# Designing a minibinder against a Bacillota zinc finger protein

The target is a zinc finger protein from Bacillota, and the sequence shown may be just one domain of it. Its binding site combines a threonine-rich strand, nearby arginines, and a helical surface with both hydrophobic and polar side chains.

Target sequence: MMTHELTCITCPIGCRLEIEENVIDGERQFDVSGNTCKRGETYAVNELTNPTRMVTTTVRIKGSHLRRIPVKTVEPIPKGDIMACMAELNEIVLEAPVACGDVVLEHVCGSGIAVVTTRSMERVERGSCQTVQAD

Starting minibinder, 90 residues: GLPEPEEMEPIEFPDGEETGYVFVVRRPVKAPILFQAEPGINVNAYREKGTDEVVINVLIPAPLLRLKESRQRELAEAAAREALRLLERQ

The two are predicted to dock like this:
């Protein structure tokens, strides 16, 4: 038997939930308390069975003043896919300039969910004033 | 001690503005890690392809952006140290 604690986000009340988890005949069973409505129970079960997360991270970029640029998934992805998502993004090197919202991946982990940049970055040209003054 | 972080400020997030701190360290890594440090700071860490360097991304959520930058940095450094402890447990 396992116990879990969650805060329900489905309504303004923000109920503090306690969940007892048991395995009966190979099936996971949940006993939810602390909710004021059935949505809290549904929320708790979904969070414990099929959790999803927005993924916000960085990828490499060349030709800019920074070496990495922030990116995010456009929707939450299954928690079990996060590591594969990170691995795909680790393969990517962007080239400045980049506009905010540029698509980095159209279908992360074979999902229908895209990854986009969350800011713009201008290209830094070689041969700008570096030879005149030290940085 | 941790190296000096690179601060990354997101310009447009759908959930509001966030800021990021990037730490780069040399550590062995078997698998990427992802967790939420206190107080609700999202952290991810992985070995940058083709290098021995680990990138630790620490994302300061919008509610915490009201803190002074020195306090945000302290929280980011604490989160990055927790990431290092997790990497060492692999």
């Amino acid at each position: 038997m396992m116990t879990h604690e969650l805060t329900c986000i489905t309504c303004p009340i923000g109920c503090r939930l306690e969940i007892e988890e048991n395995v009966i005949d190979g099936e996971r069973q949940f006993d939810v308390s602390g909710n004021t409505c059935k949505r809290g129970e549904t929320y708790a079960v979904n969070e414990l069975t099929n959790p999803t997360r927005m993924v916000t991270t960085t990828v490499r970029i060349k030709g800019s003043h920074l070496r990495r640029i922030p990116v995010k998934t456009v929707e939450p992805i299954p928690k079990g896919d996060i590591m594969a998502c990170m691995a795909e993004l680790n393969e990517i090197v962007l080239e400045a300039p980049v506009a905010c919202g540029d698509v980095v991946l159209e279908h992360v982990c074979g999902s229908g969910i895209a990854v986009v940049t969350t800011r713009s970055m201008e290209r830094v040209e070689r041969g700008s004033c570096q030879t005149v003054q030290a940085d | 001690g941790l190296p000096e972080p690179e601060e990354m400020e997101p310009i447009e997030f759908p959930d509001g503005e966030e800021t990021g701190y990037v730490f780069v360290v040399r550590r062995p890594v078997k698998a990427p890690i992802l967790f939420q440090a206190e107080p609700g700071i999202n952290v991810n860490a992985y070995r940058e392809k083709g290098t021995d360097e680990v990138v630790i991304n620490v994302l300061i959520p919008a509610p915490l952006l009201r803190l002074k930058e020195s306090r945000q940095r302290e929280l980011a450094e604490a989160a990055a140290r927790e990431a290092l402890r997790l990497l060492e447990r692999q």

All structures and binding outcomes here are computed predictions, with no experimental measurement behind them.

On the target, T56, T57 and T58 form the threonine stretch, the arginines are R60, R67 and R68, and the helical surface carries I82, M83, M86, N90 and E91. Each design is made from the best design so far and compared with it, beginning with the starting minibinder. Replacements always refer to the binder.

## P14V

What happens when valine replaces P14, a binder loop residue that only grazes target K72? Predicted binding is essentially unchanged, and the starting design stays. The valine just brushes target T118, which suggests that this position is too peripheral to matter much.

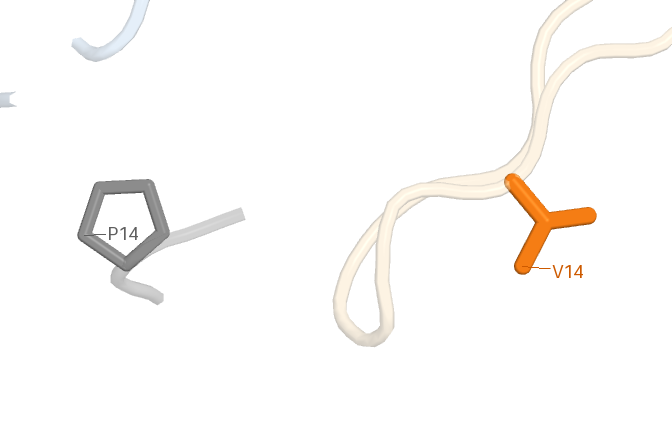
P14V with the old binder laid onto the new pose, the old side chain gray and the new one orange; target residues, blue in close-ups, are too distant to appear. These views use one predicted model apiece and draw its polar contacts as dashes; a bond that most other predictions lack is treated as absent in the text.

## M8I/K49D

Binder M8 has no lasting target contact, while K49, also in a loop, rests against target N90 and E91, forms a salt bridge with E91 and hydrogen-bonds through its backbone to N90. How do isoleucine at 8 and aspartate at 49 fare?

The pair is predicted to impair binding, and no reliable pose emerges. Aspartate plausibly turns attraction to target E91 into repulsion, though neither replacement is tested alone.

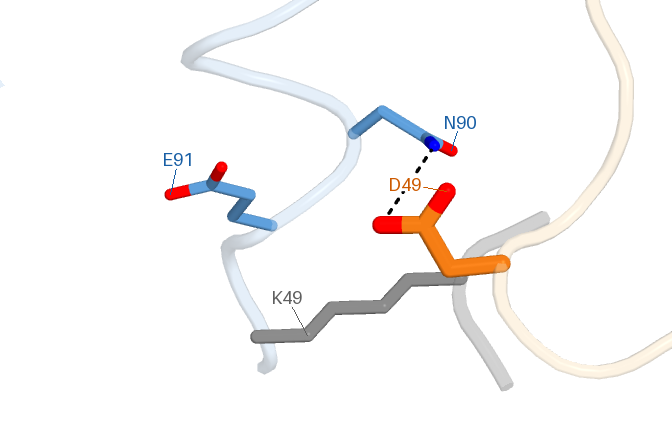
K49D beside target N90 and E91.

## M8K

Does a positive charge matter at binder M8, which makes no consistent contact with the target? This design is predicted to bind about as tightly as the start and is not kept. Lysine finds no stable partner either, although binder F13 now leans on target P70.

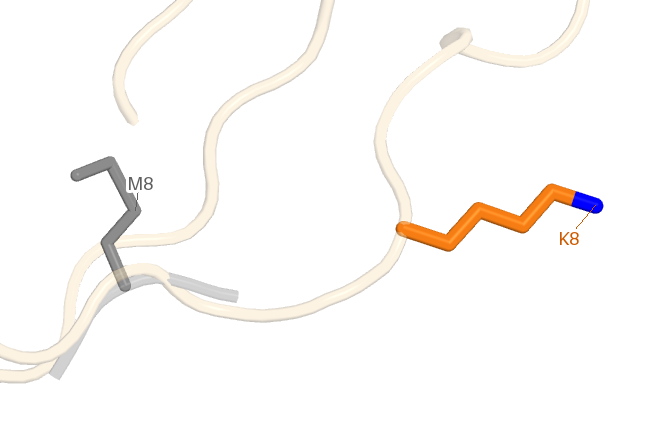
M8K, with the old binder overlaid on the new pose and no target residue in range.

## V24L/V55D

Binder V24, in strand 2, skims target R67, and V55, in strand 5, lies against target R68. What follows when they become leucine and aspartate?

The design is predicted to bind more weakly, with its placement uncertain. Aspartate might seem a natural partner for arginine, but arginine also offers a hydrocarbon stem for packing, and burying a charge there costs hydration. That may explain the loss, although V24L could contribute.

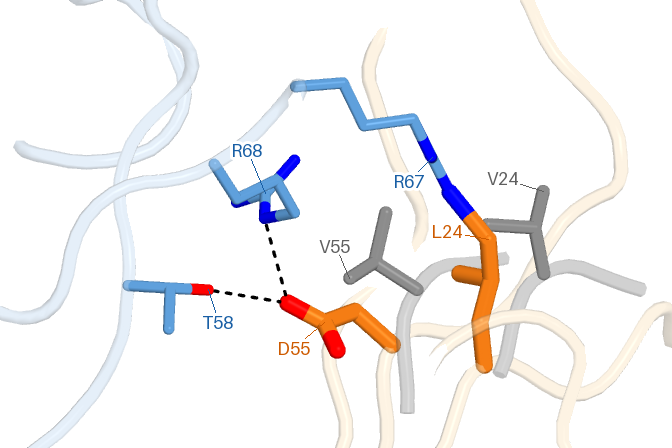
V55D and V24L with target T58, R67 and R68.

## P10L/E48N

Binder P10, in strand 1, has no regular target partner, whereas loop residue E48 lies along target R60 and forms salt bridges with R60 and R68. What do leucine at 10 and asparagine at 48 do?

Together they are expected to reduce affinity, and the complex has no dependable pose. The shorter, neutral asparagine cannot form salt bridges, a likely cause that this pair does not isolate.

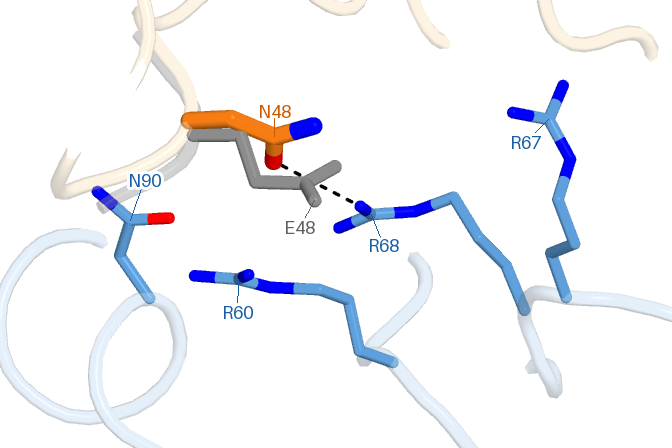
E48N among target R60, R67, R68 and N90.

## I11Y/P14Y

Binder I11, in strand 1, lightly touches target T118, as P14 does target K72. What if both become tyrosine? Expected affinity stays about level, and the start remains the best design so far. Neither ring settles against the target, so the added bulk apparently supplies no useful interface.

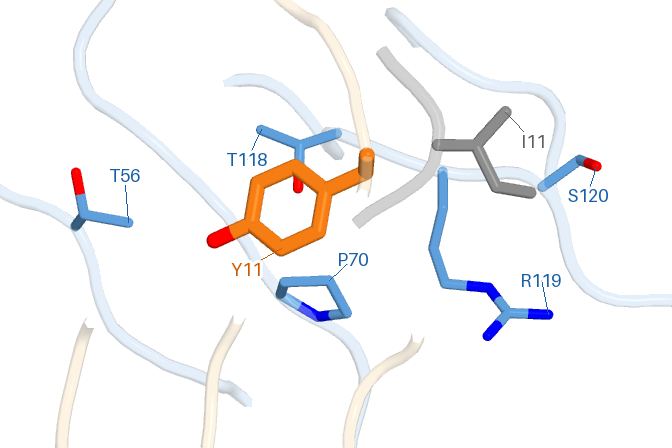
I11Y with target T56, P70, T118, R119 and S120.

## E48H

Can histidine stand in for binder E48, the salt-bridge partner of target R60 and R68? This replacement is predicted to impair binding and leaves no trustworthy pose. Histidine is mostly neutral, so it probably cannot supply the attraction that glutamate offers these arginines.

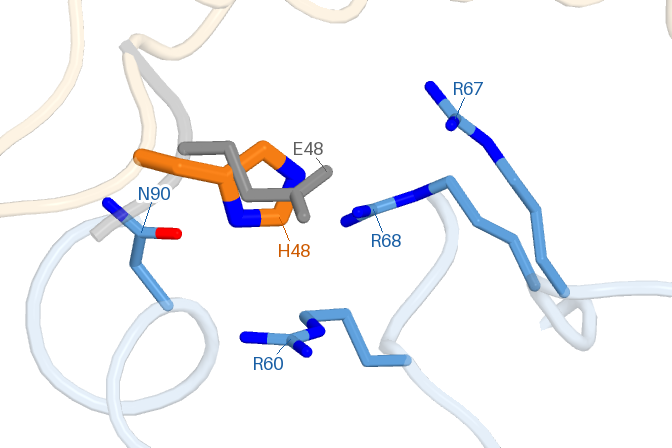
E48H laid onto the earlier design's pose, with target R60, R67, R68 and N90.

## P10V

Valine generally suits strands, so what does it do in place of binder P10, which lacks a steady target contact? Predicted binding hardly moves, and the replacement is left behind. V10 likewise fails to engage the target. Binder F13 and P14 gain packing against target P70 and R119, respectively, without evident benefit.

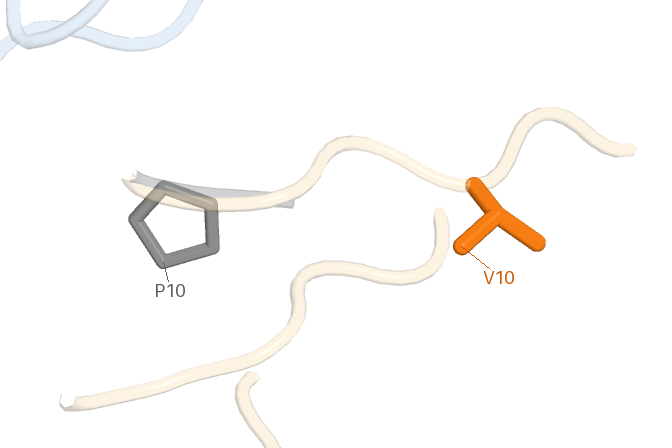
P10V, with the old binder laid onto the new pose and no target residue near enough to draw.

## E48R/K49Q

Binder E48 pairs with target R60 and R68, and binder K49 with target E91. How does the loop fare with arginine at 48 and glutamine at 49?

The design is predicted to bind far more weakly and cannot be placed with confidence. A positive charge would now face the arginines while target E91 loses its charged partner. Both effects may contribute, in unknown shares.

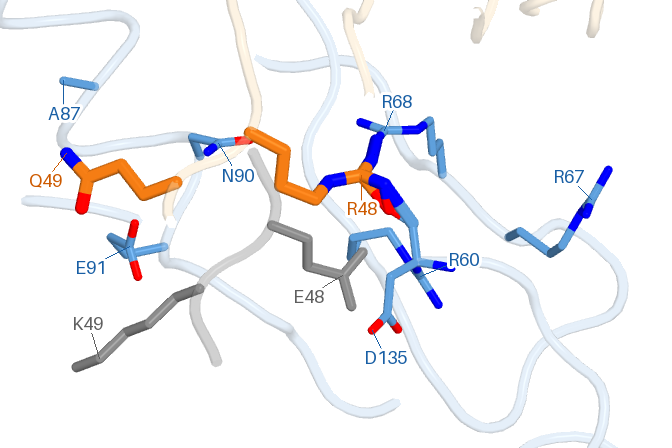
E48R and K49Q with nearby target residues, including R60, R68, N90 and E91.

## F13P/Y46P

Binder loop residue F13 rests on target T56 and T118. Binder Y46, in strand 4, sits against target M86 and N90 and hydrogen-bonds to R68 and the backbone of T58. What happens with proline at both binder positions?

The pair is expected to reduce affinity sharply, and no credible pose remains. Both aromatic rings disappear, and proline, lacking a backbone NH, may also disrupt strand 4. The loss cannot be assigned to either replacement alone.

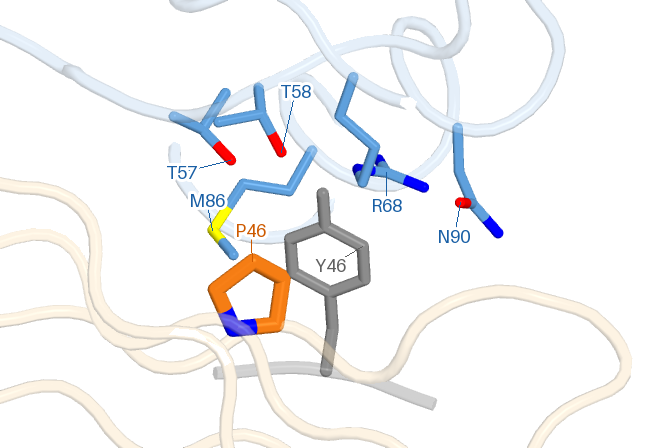
Y46P with target T57, T58, R68, M86 and N90.

## E48M

Binder E48 both packs against target R60 and pairs its charge with R60 and R68. Does methionine, similarly long but uncharged, serve as well? It is predicted to impair binding, with the pose unresolved. Taken with E48H, this suggests that the negative charge matters and packing alone is insufficient.

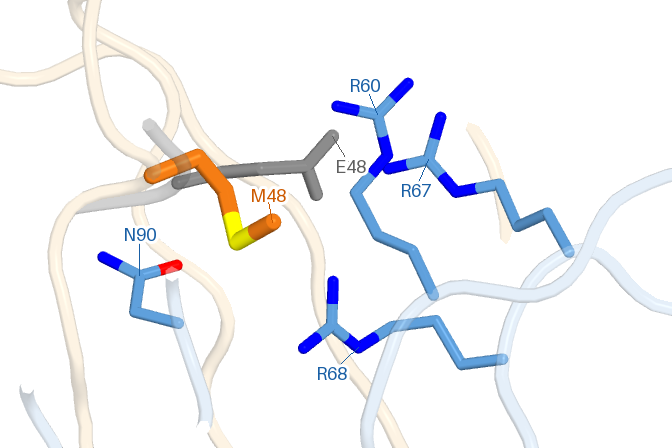
E48M overlaid on the earlier design's pose, with target R60, R67, R68 and N90.

## Y46F

Binder Y46 hydrogen-bonds to target R68 and the T58 backbone while contacting M86 and N90. What does removing its hydroxyl, to give phenylalanine, do?

The replacement is predicted to improve binding, making this the best design so far. F46 gives up those hydrogen bonds and packs against target R68, M86 and N90. The site seems to prefer a nonpolar ring, perhaps because the hydroxyl's bonds do not repay the cost of removing it from water.

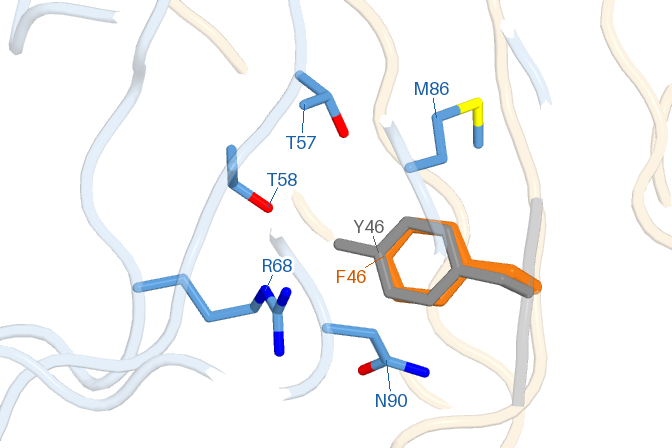
Y46F surrounded by target T57, T58, R68, M86 and N90.

## F46H

With binder F46 now nestled against target R68, M86 and N90, how does histidine compare? The design is predicted to bind more weakly, so F46 stays.

The pose shifts, and H46 retains packing only with target N90. Binder L34 loses contact with target M86, while binder E9 gains a salt bridge to target R119. A smaller, more polar ring probably fills this site less well.

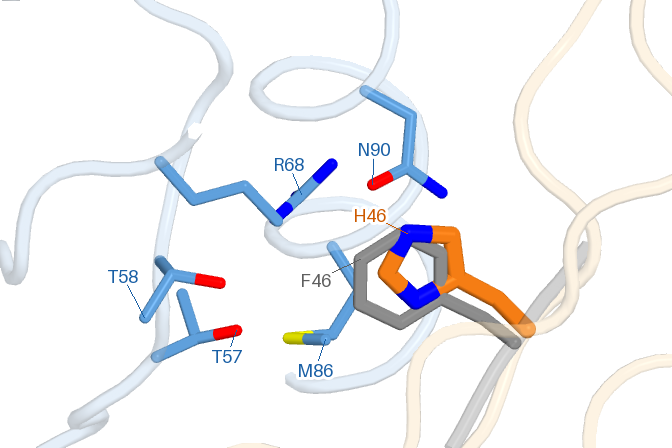
F46H with target T57, T58, R68, M86 and N90.

## L34A

Binder L34, in strand 3, lies against target I82, M83 and M86. What comes of trimming it to alanine?

The replacement is expected to enhance affinity and joins Y46F in the best design so far. A34 touches only target M83, and binder F46 no longer packs against target M86. These reduced contacts do not explain the gain, though a smaller side chain might let the surfaces settle together more comfortably.

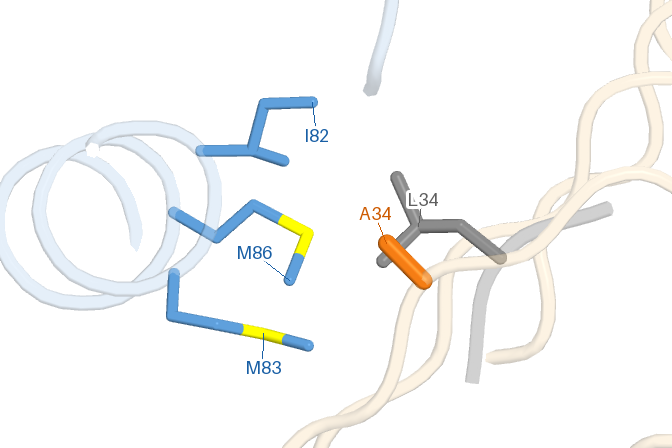
L34A facing target I82, M83 and M86.

## E48D

Aspartate keeps the charge of binder E48 on a side chain one carbon shorter. How does that suit its salt-bridge partners, target R60 and R68?

The design is predicted to bind much more weakly, and E48 is retained. D48 still touches target R60 and bridges to R68, but the salt bridge to R60 is gone. The position appears to need glutamate's reach as well as its charge.

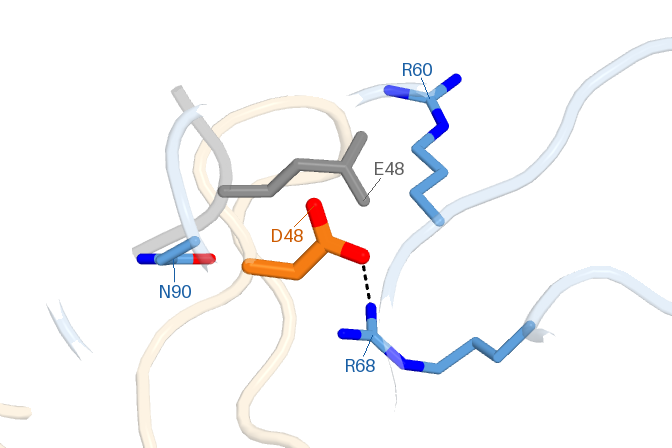
E48D with target R60, R68 and N90.

## L59H

Binder L59, in strand 5, rests on target T56. What does histidine offer here? Predicted binding is about the same, so leucine stays. H59 keeps the packing and adds a hydrogen bond to target T56, while binder N57 gains packing against target T57. The cost of burying a polar ring may cancel these gains.

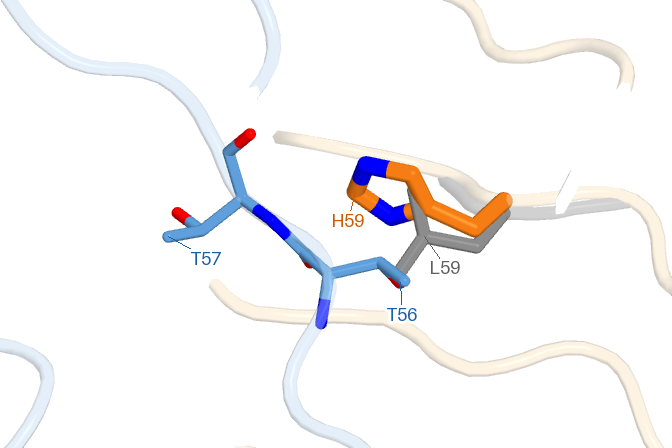
L59H beside target T56 and T57, with the old binder laid onto the new pose.

## V24Y/L59F

Binder V24 only brushes target R67, and binder L59 contacts target T56. What happens with tyrosine at 24 and phenylalanine at 59?

This design is predicted to bind more tightly, and both replacements are carried forward. Y24 lies against target R67 and R68, while F59 covers target T56 and T57. The rings plausibly reach surface that the smaller side chains leave open, but neither can be credited separately.

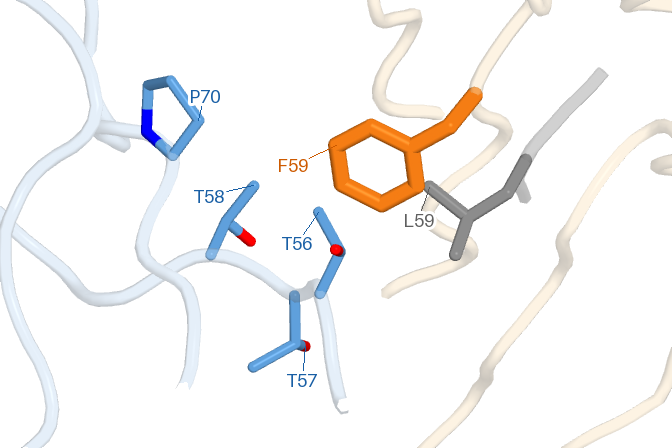
L59F with target T56, T57, T58 and P70.

## E7D

Does it matter if binder E7, a loop residue without a persistent target contact, is shortened to aspartate? Expected affinity is little changed, and the replacement is not kept. D7 grazes target L66. Binder M8 gains a backbone hydrogen bond to target R119, binder E9 a hydrogen bond to target H65, and binder F13 packing against target C100, all apparently of little consequence.

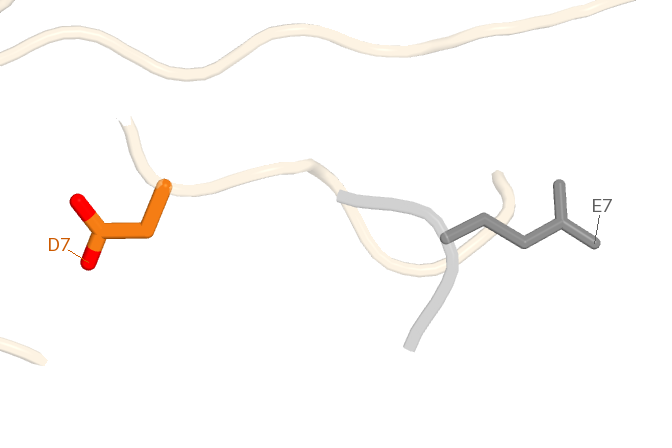
E7D, with the old binder overlaid on the new pose and no target residue close enough to show.

## Y46F/L34A/V24Y/L59F: what the predictions favor

The best design overall carries these four replacements and is predicted to bind far more tightly than the start, with a confidently modelled interface.

Final sequence: GLPEPEEMEPIEFPDGEETGYVFYVRRPVKAPIAFQAEPGINVNAFREKGTDEVVINVFIPAPLLRLKESRQRELAEAAAREALRLLERQ

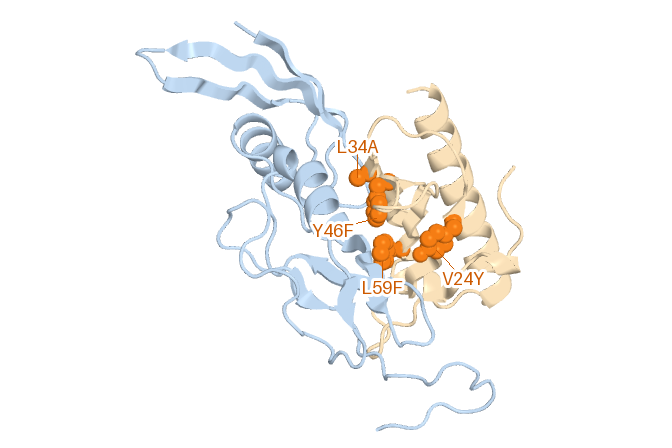
The whole final complex, with the target pale blue, the binder pale orange and the side chains that differ from the start as orange spheres.

The predictions favor an interface built on binder strands 4 and 5 and the loop between them. Binder N44 hydrogen-bonds to target T57 and the T56 backbone, binder N57 to target T57 and T58, and the backbones of binder R47 and K49 to target N90. Neither N44 nor N57 is varied, so their value is inferred from contacts alone.

The clearest preference is for glutamate at binder position 48, facing the target arginines. Its salt bridge to target R68 persists in the final design, while that to R60 does not, so the latter cannot be the whole explanation. Lysine at binder position 49, opposite target E91, and valine at 55, against target R68, also look worth keeping, though that evidence comes from paired replacements.

Around these residues, the predictions favor a nonpolar aromatic ring at binder position 46, a small side chain at 34, and aromatic rings at 24 and 59 taken together. The replacements tried at 7, 8, 10, 11 and 14 offer no predicted gain. The changes to avoid are shortening or neutralizing E48 and placing histidine at 46. Less certainly, the predictions also disfavor a positive charge at 48, aspartate at 49 or 55, and proline at 13 or 46.